The target is the small ribosomal subunit protein bS6 from Chloroflexota. The site spans helical residues D16, E17, V19, A20, A23, S24, E27 and Q28, and strand residues V37 to S42 and I61.

Target sequence: MREYELTYIVRPDIDDEAVATVASRVEQTITANGGRVLKSTSWGKRRLAYPIRRYNEGTYILLRAEMADRAIREVERQLKLSEDVIRHLLVRVEEPEAAEAAVPPEPPAQPEAPAE

The binder is a nanobody, starting from: EVQLQASGGGFVQPGGSLRLSCAASGYIGIGAVVGWFRQAPGKEREFVSAIRPKLGDKTYYADSVKGRFTISRDNSKNTVYLQMNSLRAEDTATYYCAPNNRGPIRSSEEDYDYWGQGTQVTVSS

This is the structural model for those sequences.
């Protein structure tokens, strides 16, 4: 099980209750497939740098979760089939902050542990 | 599971003001609702106000408190507030906050879970 960051954009022409339903369903899919949602935030409705499916804006939702392969597949399937999600991006979280606490004789062999 | 802790109760004169806090520890989903309820001795728990703190700006109030109470949120503190103005003796109760993760904002207590301890509000001369 690994930590992931999911960003998805919801079409701008549905109301807050419908957005909440989409978001709840994504979270339910994660938990139903053995995942755990760690953090979520809505960045609200934002203008897009270029149109997506003729929309010039969308509601951005950012989600951090622990997922294994099954949860990832089910979430991506759900988002691809959703009529209300116009784009999504799933990225594995890597925390490569190499600590320079000690002066190593040569470059470190590997990065440090992830954040909180 | 999220835990909500209500605080800020006390003694206040009629016409006075008081602000309650509902602090969350743990995960609150984007679509989750936080609701305020109150229970006076010998009465059933009744809906007061609700908000979806992470999504939108809509707020909901029971008719008995409209115009006097204001619900708000501070997401940097993971906290929902209930500002109570023009308090009356009838507002005396234990106030509870609870999450609802099941969908629309509702005034029925059966849609809310994980009730914490309440905070006592007493309005008297």
């Amino acid at each position: 099980m690994r930590e992931y960051e999911l960003t998805y954009i919801v079409r701008p022409d549905i109301d807050d209750e419908a957005v909440a339903t989409v978001a709840s369903r994504v979270e339910q899919t994660i938990t139903a497939n053995g995942g755990r949602v760690l953090k979520s935030t809505s960045w609200g409705k934002r203008r897009l740098a270029y149109p997506i499916r003729r929309y010039n804006e969308g509601t951005y939702i950012l989600l951090r979760a622990e997922m294994a392969d099954r949860a990832i597949r089910e979430v991506e399937r759900q988002l691809k089939l959703s009529e209300d999600v116009i784009r999504h991006l799933l990225v594995r979280v890597e925390e490569p902050e190499a600590a320079e606490a000690a002066v190593p004789p040569e470059p470190p062999a590997q990065p440090e542990a992830p954040a909180e | 599971e999220v835990q909500l802790q209500a605080s800020g109760g006390g003694f206040v004169q009629p016409g006075g003001s008081l602000r309650l806090s509902c602090a969350a520890s743990g995960y609150i989903g984007i679509g989750a609702v936080v609701g305020w309820f109150r229970q006076a001795p010998g009465k059933e728990r009744e809906f007061v106000s609700a908000i979806r703190p992470k999504l939108g700006d809509k707020t909901y109030y029971a008719d008995s408190v409209k115009g006097r109470f204001t619900i708000s949120r501070d997401n940097s503190k993971n906290t929902v507030y209930l500002q109570m103005n023009s308090l009356r003796a009838e507002d005396t109760a234990t106030y509870y906050c609870a999450p609802n993760n099941r969908g629309p904002i509702r005034s029925s207590e059966e849609d809310y879970d994980y009730w914490g301890q309440g905070t006592q509000v007493t309005v008297s001369s």

All structures and effects here are a model's predictions, plausible but never measured. Numbering is sequential along each chain. Replacements are always in the binder, and each mutant is made from and compared with the best design so far, called the template.

## Mutant 1

I30, in CDR1, packs against target A23, S40, T41, S42 and I61, and its backbone hydrogen-bonds to E27. What does I30L do?

Prediction: Predicted affinity increases, and L30 enters the template. Leucine keeps these contacts except S40, which also loses a hydrogen bond with binder Y27. Its shape may suit the helix–strand groove better, though the contacts do not show why.

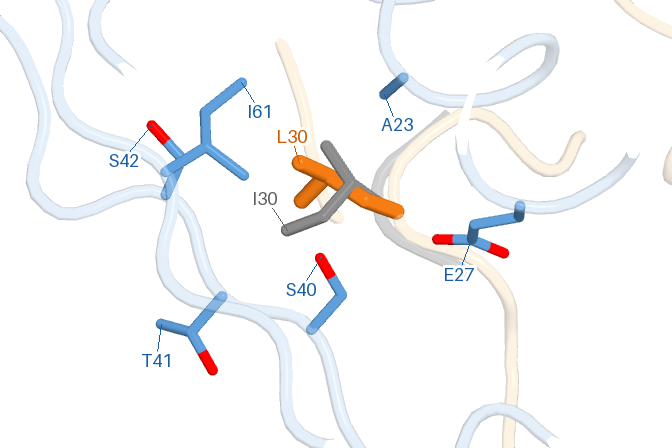
I30L beside target A23, E27, S40, T41, S42 and I61, with the old side chain gray, the new one orange and target residues blue. The close-ups each come from a single predicted structure, whose polar contacts are dashed; the text goes by what most predictions agree on, which may be fewer bonds.

## Mutant 2

P53, in CDR2, has no steady target contact, and G103, in CDR3, grazes target S24. How does P53T+G103L fare?

Prediction: Predicted affinity decreases sharply, and no reliable binding pose emerges. Proline and glycine both shape loops, so either replacement could be responsible.

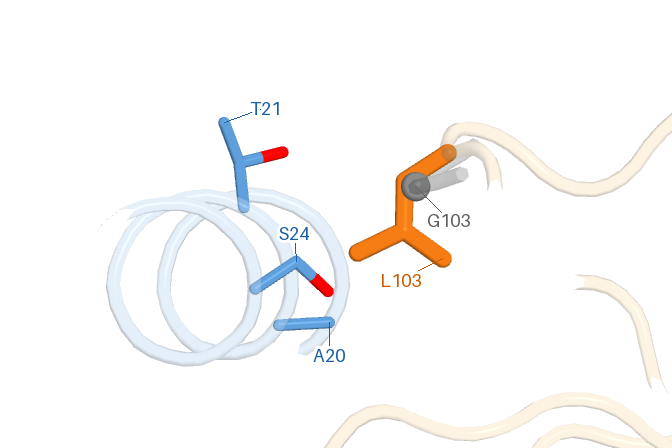
G103L overlaid on the template's pose, near target A20, T21 and S24.

## Mutant 3

G29, in CDR1, brushes target E27, next to L30 in its groove. What follows from G29L+L30H?

Prediction: There is a large decrease in predicted affinity, with no dependable pose. Leucine may crowd the loop, or polar histidine may suit the groove poorly.

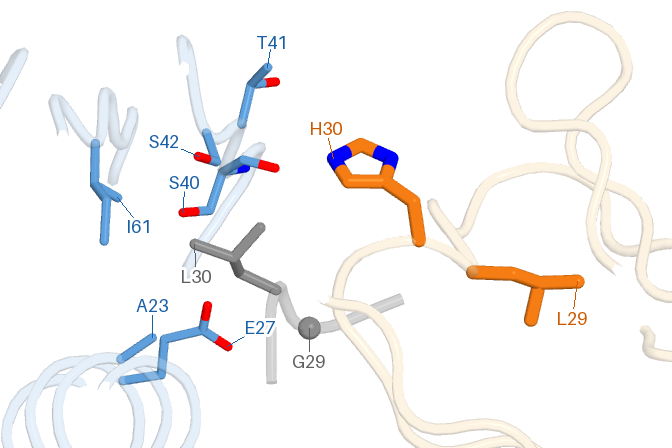
G29L+L30H overlaid on the template's pose, near target A23, E27, S40, T41, S42 and I61.

## Mutant 4

What happens with G29Y alone, at that same light contact with target E27?

Prediction: Predicted affinity decreases steeply, and the model cannot place the binder confidently. Position 29 probably needs glycine's small size or backbone freedom.

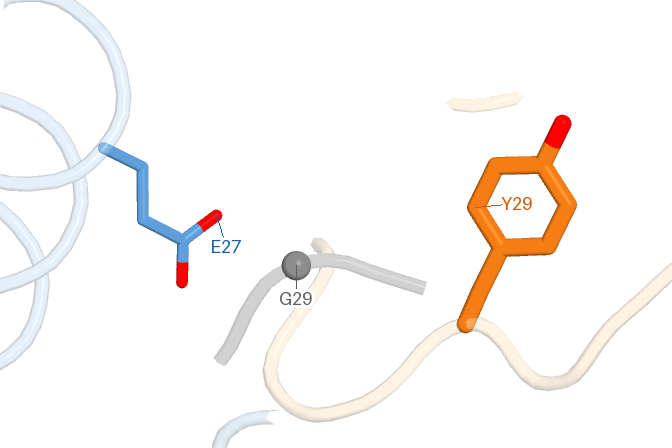
G29Y overlaid on the template's pose, near target E27.

## Mutant 5

In CDR2, K54 hydrogen-bonds to the backbone of target S40, and G56 lies just within reach of D16. What does K54R+G56Y do?

Prediction: Predicted affinity increases, and both replacements join the template. R54 keeps the S40 bond, and Y56 packs against target D16 and V19, while binder L55 loses V19. Backbone hydrogen bonds appear from binder G31 to target S24 and binder I105 to target E17. The ring's added surface may help, but neither replacement is tested alone.

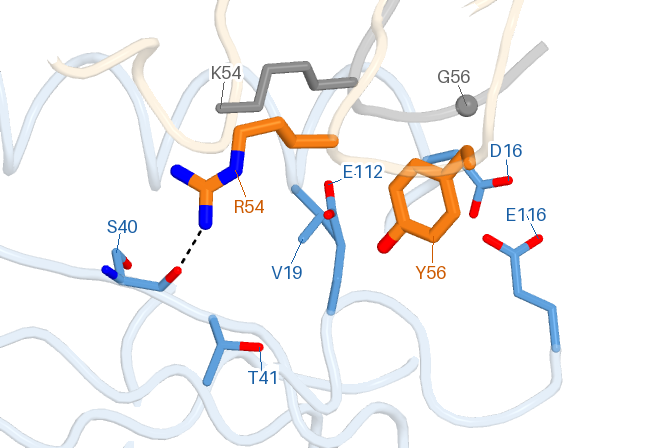
K54R+G56Y with target D16, V19, S40, T41, E112 and E116.

## Mutant 6

G29 and CDR2's K58 only skim target E27 and E17, respectively. How does G29R+K58Y compare?

Prediction: The pose becomes uncertain, and predicted affinity decreases greatly. Although arginine could pair with E27, this is another setback involving the loss of G29. The effect of K58Y cannot be separated.

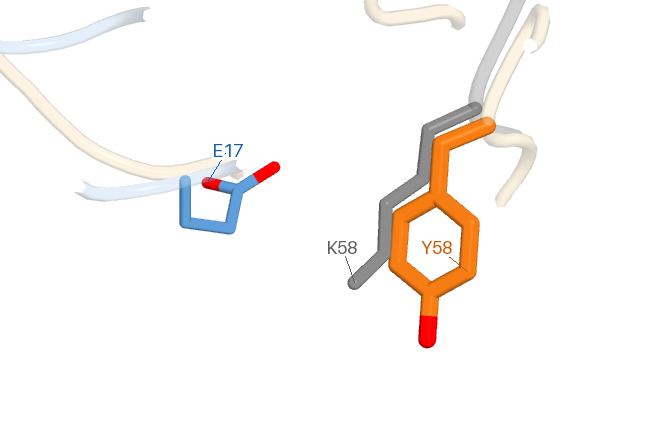
K58Y overlaid on the template's pose, near target E17.

## Mutant 7

L55, in CDR2, rests on target A20, and N101, in CDR3, has a backbone hydrogen bond with Q28. What comes of L55K+N101V?

Prediction: Predicted affinity decreases heavily, leaving no trustworthy pose. Lysine puts charge at a nonpolar contact, and branched valine may distort CDR3; either could matter.

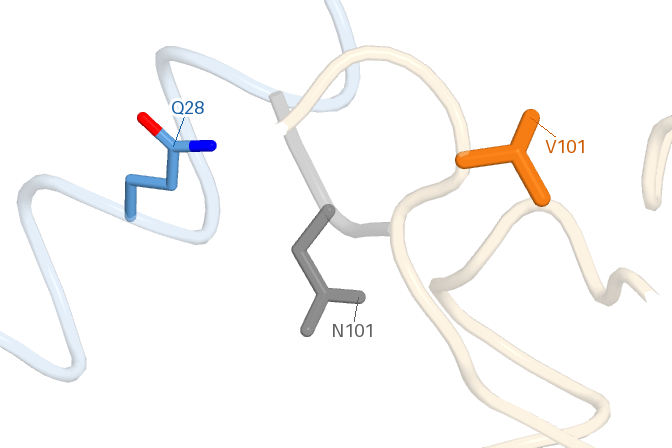
N101V overlaid on the template's pose, near target Q28.

## Mutant 8

Binder Y27, in CDR1, hydrogen-bonds to target E27 and packs against E27, V37, L38 and K39. P104, in CDR3, grazes target E17. What does Y27W+P104E do?

Prediction: A large decrease in predicted affinity follows, without a reliable pose. Tryptophan is bulkier and lacks the hydroxyl, while glutamate might repel E17.

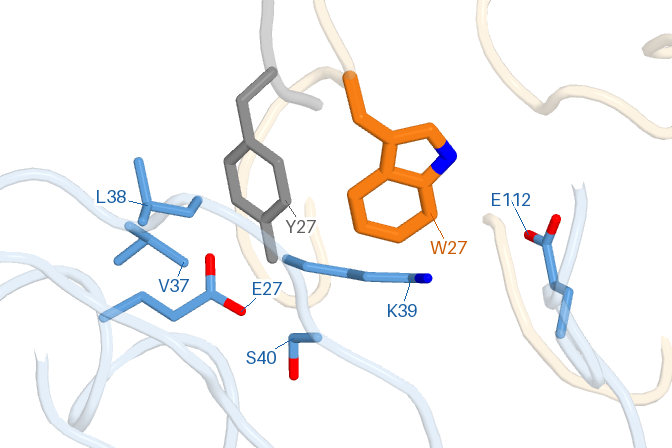
Y27W overlaid on the template's pose, near target E27, V37, L38, K39, S40 and E112.

## Mutant 9

R52, in CDR2, forms a salt bridge with target E17 and lies against A20. What is the effect of R52K?

Prediction: Predicted affinity decreases sharply, and the binder finds no convincing placement. Charge alone seems insufficient; arginine's reach and flat, multi-donor tip are probably needed.

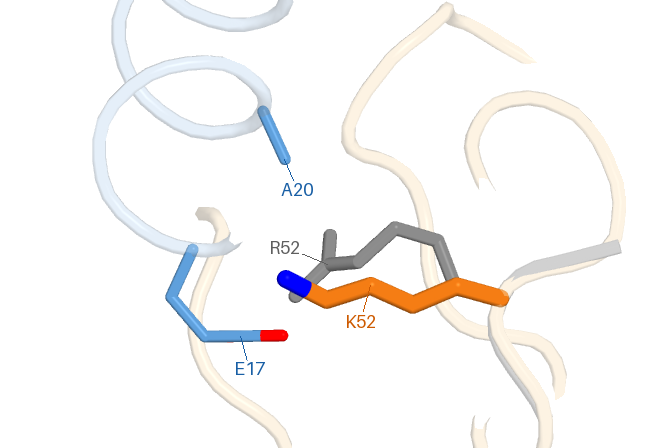
R52K overlaid on the template's pose, near target E17 and A20.

## Mutant 10

R102, in CDR3, makes only slight contact with target Q28. How does R102Y fare?

Prediction: Predicted affinity decreases. Tyrosine packs against Q28, but the backbone hydrogen bonds from binder N101 to Q28 and binder I105 to target E17 disappear. The ring probably displaces CDR3, costing more than it adds.

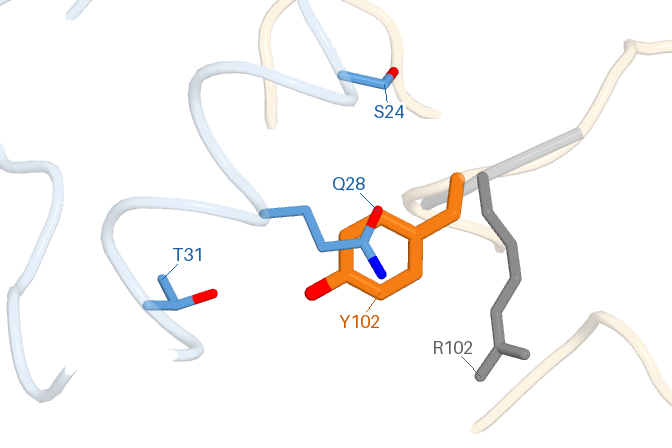
R102Y with target S24, Q28 and T31.

## Mutant 11

R54 bonds to the backbone of target S40, and Y56 covers D16 and V19. What does R54I+Y56G do?

Prediction: Predicted affinity decreases greatly. Neither new residue holds a steady contact, and binder G31 loses its bond to target S24, although binder L55 regains V19. Lost hydrogen bonding and lost ring packing may both contribute.

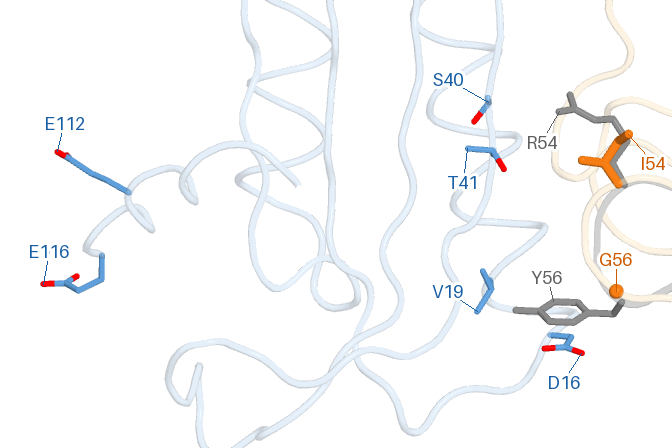
R54I+Y56G with target D16, V19, S40, T41, E112 and E116.

## Mutant 12

In the current template, L30 packs against target T41 and I61 and bonds to E27 through its backbone. What about L30P?

Prediction: No credible pose remains, and predicted affinity decreases steeply. Proline has no backbone NH to donate and constrains the loop, which likely disrupts the bond to E27.

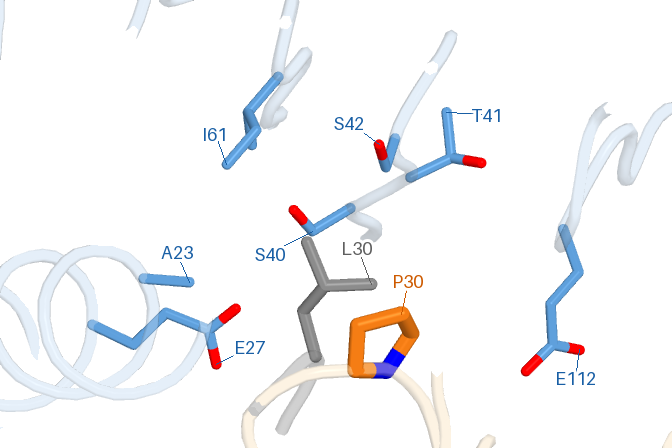
L30P overlaid on the template's pose, near target A23, E27, S40, T41, S42, I61 and E112.

## Mutant 13

Binder Y27 links target E27 with V37 to K39, while Y56 sits on D16 and V19. What follows from Y27E+Y56Q?

Prediction: The decrease in predicted affinity is large, and the pose is unresolved. Two packing rings go at once, and the new glutamate may repel target E27.

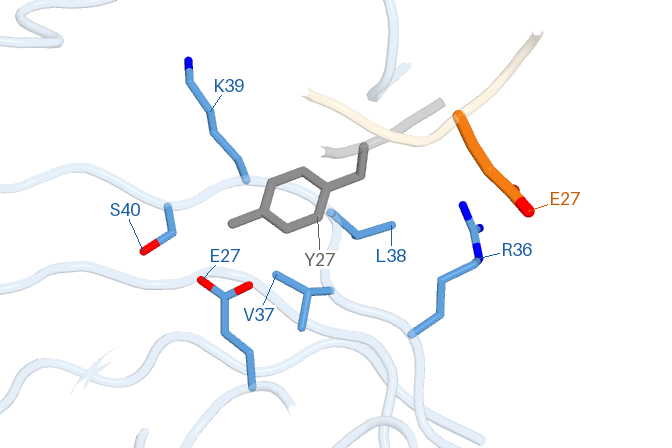
Y27E overlaid on the template's pose, near target E27, R36, V37, L38, K39 and S40.

## Mutant 14

In CDR1, L30 contacts target E27, T41 and I61, and G31 has a backbone hydrogen bond with S24. How does L30V+G31F compare?

Prediction: Predicted affinity decreases heavily, with no secure placement. Valine may underfill the groove, or phenylalanine may push the loop off the helix.

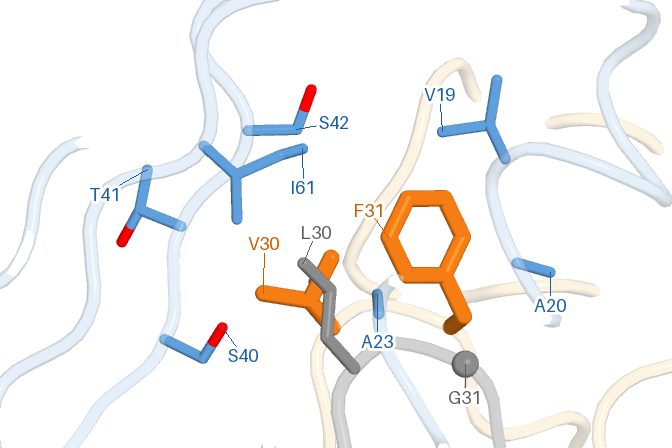
L30V+G31F with target V19, A20, A23, S40, T41, S42 and I61.

## Mutant 15

Binder Y27 hydrogen-bonds to target E27 and packs there and along V37 to K39. What does Y27F, which removes the hydroxyl, do?

Prediction: Predicted affinity decreases sharply. The pose shifts, and the ring touches only V37 and K39. The hydroxyl probably anchors it to E27, consistent with the tryptophan and glutamate mutants.

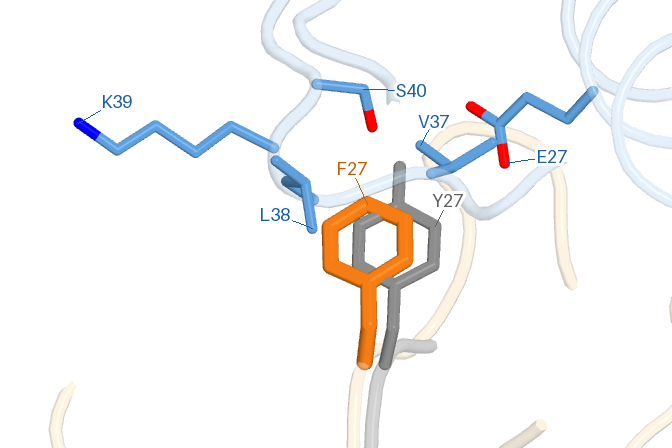
Y27F with target E27, V37, L38, K39 and S40.

## Mutant 16

R54 hydrogen-bonds to the backbone of target S40. What happens with R54T?

Prediction: A large decrease in predicted affinity results. Threonine makes no steady contact and, like isoleucine, is probably too short to reach the strand.

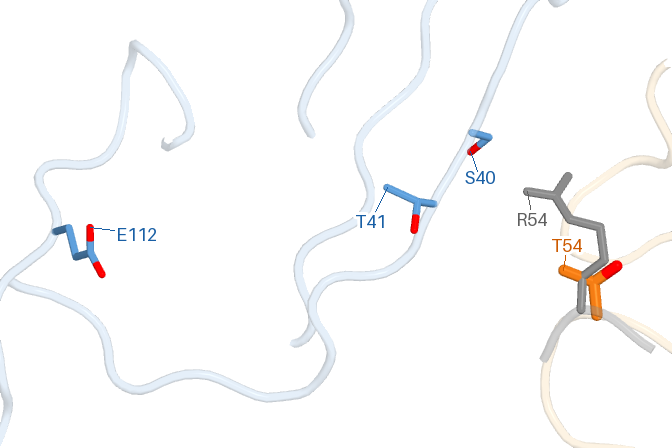
R54T with target S40, T41 and E112.

## The resulting design

The best design is I30L+K54R+G56Y. Its predicted affinity is far above that of the start, with moderate confidence in the modelled interface.

Final sequence: EVQLQASGGGFVQPGGSLRLSCAASGYIGLGAVVGWFRQAPGKEREFVSAIRPRLYDKTYYADSVKGRFTISRDNSKNTVYLQMNSLRAEDTATYYCAPNNRGPIRSSEEDYDYWGQGTQVTVSS

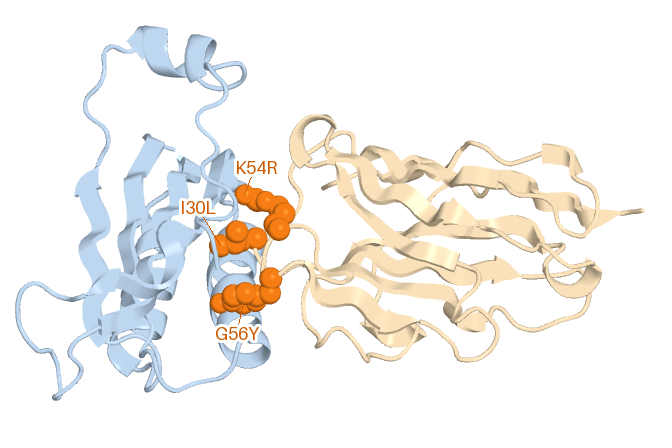
The final complex, with the target pale blue, the binder pale orange and side chains that differ from the start as orange spheres.

## What the target wants

In CDR1, the predictions favor tyrosine at 27, with its hydroxyl available to target E27, and leucine at 30 against T41 and I61. Glycine is best kept at 29 and probably at 31.

In CDR2, they favor arginine at 52 for target E17 and a long, positive hydrogen-bond donor at 54 for the S40 backbone. Leucine at 55 on A20 and tyrosine at 56 on D16 and V19 also look useful, though the evidence comes from paired replacements. In CDR3, binder N101 and I105 supply backbone bonds to target Q28 and E17.

The predictions argue against bulk at 29, proline at 30, short side chains at 54, tyrosine at 102, and even the conservative Y27F and R52K.